Mutational analysis of a minibinder against a bacterial DUF3291 domain-containing protein

The target is a bacterial DUF3291 domain-containing protein, modelled with this sequence: MTTSPTPWQLAQVNIAELKVPISHPDVQDFVDGLAPINAQAEASSGFVWRLQDEAGDATQIAYDPNPLLIVNLSVWESADALKAFTYSPEHLAYVRRRREWFSRLAAPHFCMWWIPADHRPTPAEARQRLHLLKTHGPSAAAFTFSTLYSPEMPSAASSHT

The starting design is a minibinder of 86 residues: MIEVEVLKIDTQEDVELDFSDFKSMSDIVDYLRENHPDLTKGGAILVHFEPGEDGEEAAKDLIDSPNATVKRDEDGNITRVVYIFD

All structures and outcomes come from computational prediction, and none has been confirmed by experiment.

The first round introduces V82I in the binder's fourth strand, and predicted binding is improved. Like the valine before it, Ile82 rests against Pro89 and Leu92 in a helical part of the target, while binder Leu46 gains a contact with target Arg96. The extra methyl group probably fills this nonpolar patch more snugly. V82I enters the baseline, the best design so far, on which each new mutation is made and judged.

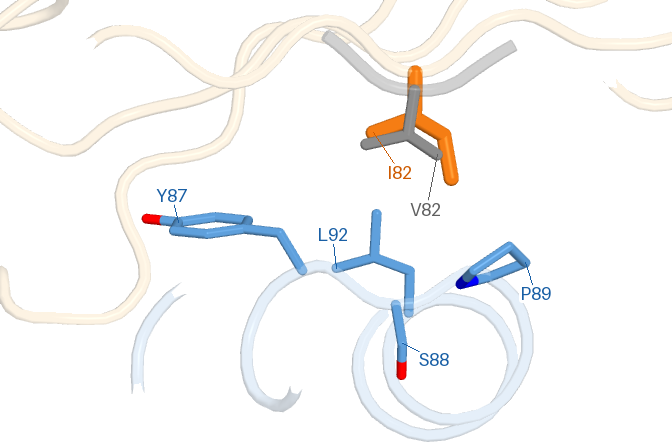
V82I beside target Tyr87, Ser88, Pro89 and Leu92, with the old side chain gray, the new one orange and the target's residues blue. The close-ups each come from a single predicted structure, whose polar contacts are dashed; the text goes by what most predictions agree on, which may be fewer bonds.

Round two places L7P in the first strand, and the design ranks far worse. Pro7 keeps the leucine's contact with target Leu92 and also reaches Tyr87, but binder Leu46 parts from target Arg96. Proline lacks an amide hydrogen and restricts the backbone, so the likely cost is a distorted strand.

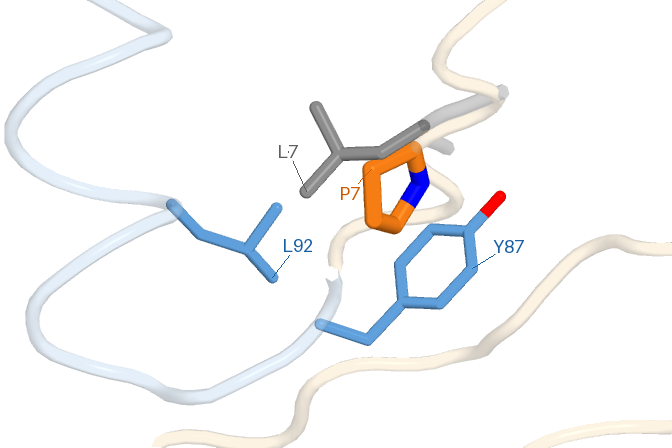
L7P with target Tyr87 and Leu92.

With I9Y, in the loop after that strand, the modelled interaction gets weaker. Binder Ile9 sits among target Thr86, Tyr87 and Val95, with backbone hydrogen bonds to Tyr87 and His109. Tyrosine preserves all of these and extends to target His91 and Phe110, although binder Leu46 again loses target Arg96. The large, polar-tipped ring may touch more of the site while fitting it less well than an aliphatic side chain.

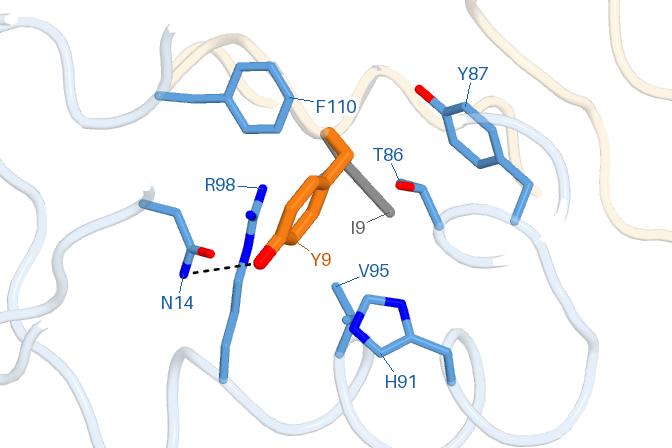
I9Y among target Thr86, Tyr87, His91, Val95 and Phe110.

Round four returns to the fourth strand with I82F, and predicted binding is sharply reduced. The binder shifts, so that Phe82 meets target Val95 and Arg96 instead of Pro89 and Leu92. Binder Glu5 loses its salt bridge to target Arg96, and binder Leu7 leaves target Leu92. A site that accepts an extra methyl group apparently has no room for a phenyl ring.

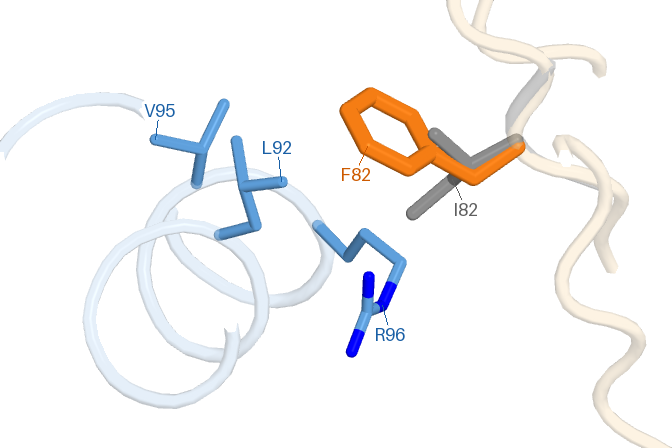
I82F with target Leu92, Val95 and Arg96, the old binder superimposed on the new pose.

R80M, on the same strand, ranks better. In the baseline, binder Arg80 only grazes target Pro89, whereas methionine settles against it. A flexible, uncharged side chain plausibly suits the nonpolar proline ring better than one ending in a charged group. R80M joins V82I in the baseline.

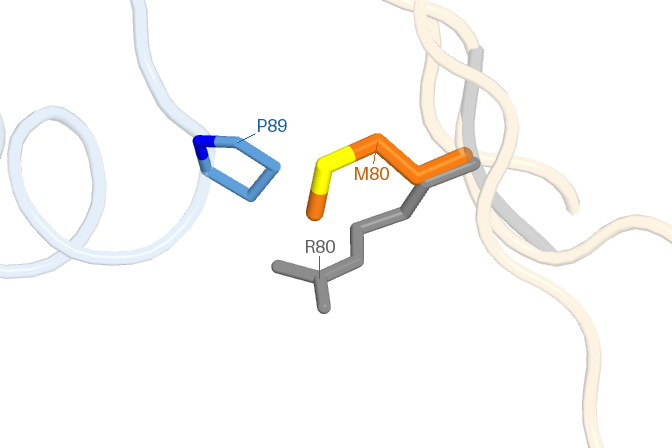
R80M next to target Pro89.

Round six tests I84V, also in the fourth strand, and predicted binding is essentially unchanged. Both side chains lie against target Lys83 and Tyr87, which suggests that the additional methyl group of isoleucine contributes little here. The baseline keeps Ile84.

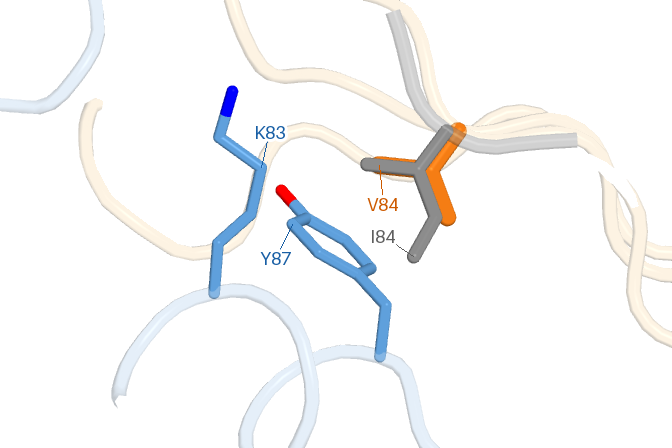
I84V with target Lys83 and Tyr87.

The loop mutation D10H makes the modelled interaction much weaker. Binder Asp10 nestles against target Phe110, Thr144 and Phe145, hydrogen bonding to Thr144 and the backbone of Phe145. Histidine keeps these neighbours but exchanges the bonds for one to target Ser146. Binder Gln12 gains hydrogen bonds, but binder Lys8 loses its bond to Ser146 and binder Asp14 its salt bridge to target Arg98. A compact carboxylate seems to match this target loop in a way that an imidazole ring cannot.

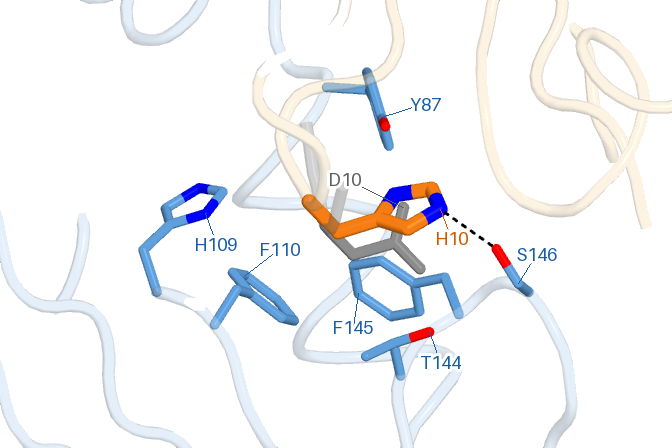
D10H near target His109, Phe110, Thr144, Phe145 and Ser146.

Round eight brings I9L to the same binder loop, and predicted binding is improved. Leucine retains the packing against target Thr86, Tyr87 and Val95 and the backbone bonds to Tyr87 and His109, while a salt bridge appears between binder Glu3 and target Arg96. The local contacts do not explain the gain, though moving the branch point away from the backbone may ease the fit. I9L is carried forward.

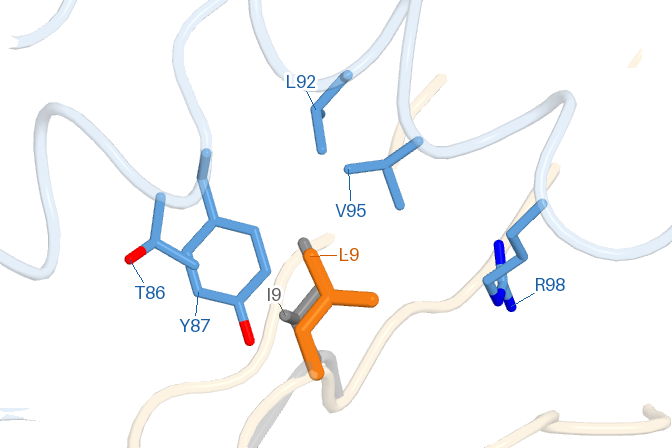
I9L among target Thr86, Tyr87, Leu92, Val95 and Arg98.

At the same position, L9P ranks far worse than the new baseline. Proline gives up the leucine's packing and its backbone bonds to target Tyr87 and His109, lying against Phe145 and Ser146 instead. Next door, binder Asp10 loses target Phe110. Taken together, the variants suggest that this position needs both an aliphatic side chain and a backbone free to hydrogen bond.

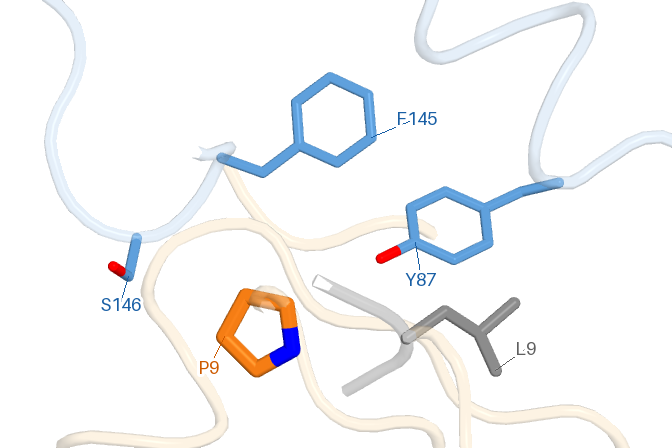
L9P with target Tyr87, Phe145 and Ser146, the old binder superimposed on the new pose.

Round ten makes K71R in the third strand, and the design ranks about the same. Arginine touches target Pro89, as lysine does, and adds a salt bridge to Glu90. That pairing may only just repay the cost of shedding water and ordering long side chains. Lys71 stays in the baseline.

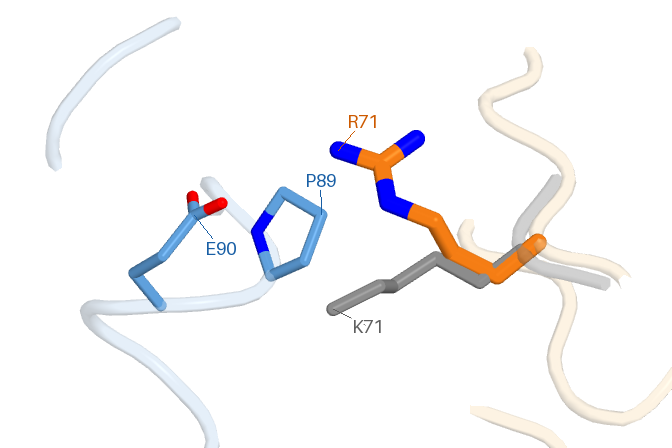
K71R beside target Pro89 and Glu90.

After the loop mutation D14Q, predicted binding is greatly reduced. Binder Asp14 forms salt bridges with target Arg98 and Arg104, whereas neutral glutamine offers only a hydrogen bond to Arg104. The bridge from binder Glu3 to target Arg96 also disappears. Negative charge appears to be what matters beside these arginines.

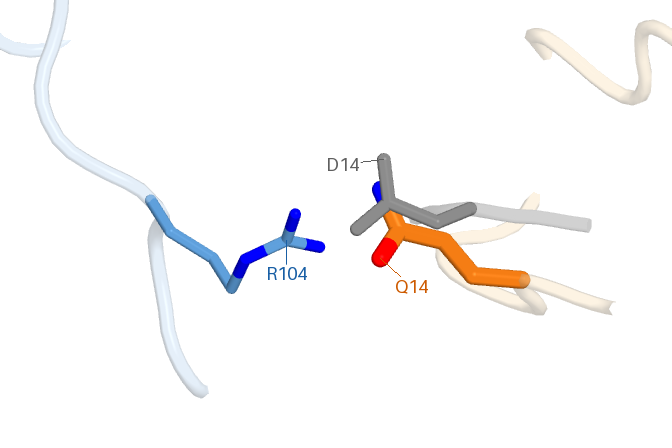
D14Q with target Arg104, the old binder overlaid on the new pose.

Round twelve alters the adjacent loop residue with E13H, and the modelled interaction gets weaker. Binder Glu13 only brushes target Arg104, and histidine finds no lasting partner. Further away, binder Leu7 loses target Leu92, and binder Asp86 loses its backbone bond to target Lys83. The glutamate may help through longer-range attraction to this positively charged region.

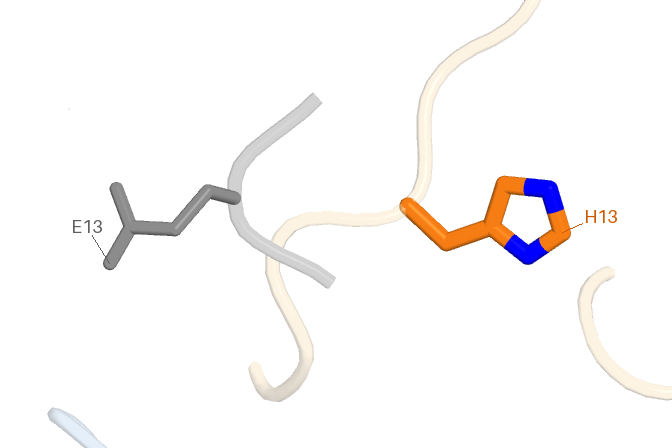
E13H with the old binder overlaid on the new pose and no target residue near enough to draw.

T11N, in the same loop, leaves predicted binding more or less unchanged. Binder Thr11 makes only glancing contact with target His109 and Ser146, while Asn11 forms a backbone hydrogen bond to His109. The new bond brings no evident benefit, and the baseline retains threonine.

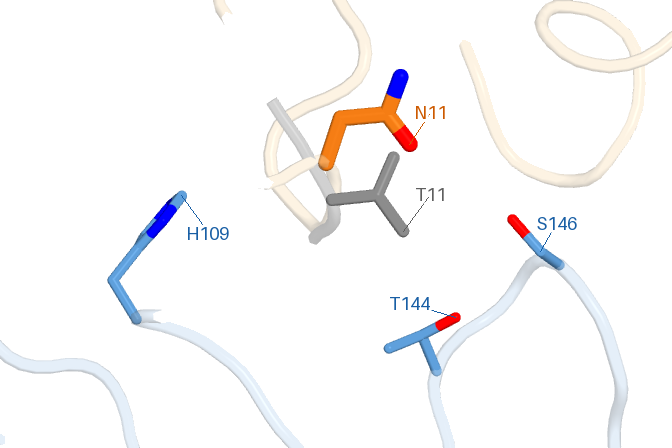
T11N near target His109, Thr144 and Ser146.

Round fourteen puts I84Y in the fourth strand, and the design ranks much worse. Tyrosine keeps the isoleucine's contacts with target Lys83 and Tyr87 and adds Ala84, while binder Gln12 gains hydrogen bonds to target Arg104 and His109. These contacts do not account for the decline. Since valine is tolerated, the ring may simply be too bulky or too polar.

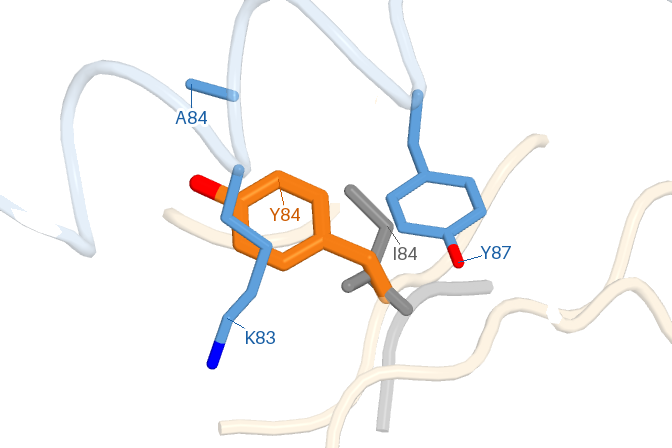
I84Y with target Lys83, Ala84 and Tyr87.

With F85L, in the binder's C-terminal tail, predicted binding is reduced. Phe85 scarcely reaches target Lys83, and leucine has no consistent contact. Binder Asp86 gains a salt bridge to Lys83, but in the first strand Glu3 loses its bridge to target Arg96, Glu5 its packing against that residue, and Leu7 its contact with target Leu92. The phenylalanine may therefore act indirectly, by supporting the binder's fold.

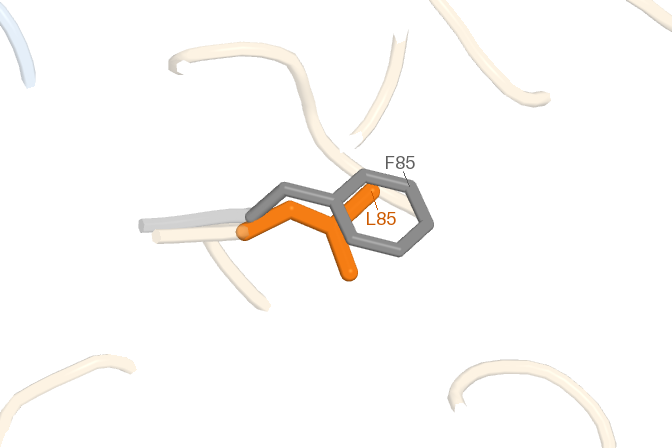
F85L, with no target residue near enough to draw.

Round sixteen introduces A44W in the second strand, and the design ranks far worse. Binder Ala44 lies against target Tyr87, but with tryptophan the binder cannot be placed reliably, so no new contacts can be read. Most likely, so large a side chain blocks the close approach that alanine allows.

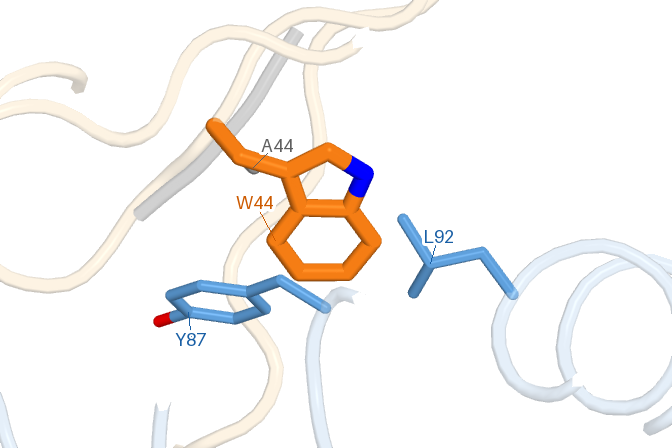
A44W with target Tyr87 and Leu92.

The best design overall combines I9L, R80M and V82I, ranks far better than the starting design and has a confidently predicted interface. Its sequence is: MIEVEVLKLDTQEDVELDFSDFKSMSDIVDYLRENHPDLTKGGAILVHFEPGEDGEEAAKDLIDSPNATVKRDEDGNITMVIYIFD

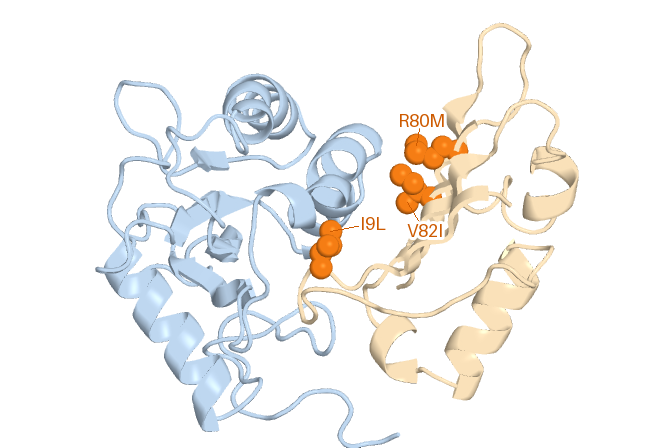
The final complex, with the target pale blue, the binder pale orange and side chains that differ from the start as orange spheres.

Against this target, the predictions favor a sheet that lays modestly sized nonpolar side chains over the helical surface around target Tyr87, Pro89 and Leu92. On the binder, this means methionine at 80, isoleucine at 82, isoleucine or valine at 84, leucine at 7 and a small residue such as alanine at 44. In the binder's loop, they favor Leu9 with its backbone bonds intact, Asp10 to hydrogen bond with target Thr144 and Phe145, and Asp14 to pair with target Arg98 and Arg104. Binder Glu13 and Phe85 are worth keeping despite their marginal contacts, whereas positions 11 and 71 tolerate the conservative changes tried. The predictions disfavor proline at binder positions 7 and 9, aromatic rings at 9, 44, 82 and 84, and loss of the acidic side chains at 10, 13 and 14, even where the replacement touches more of the target.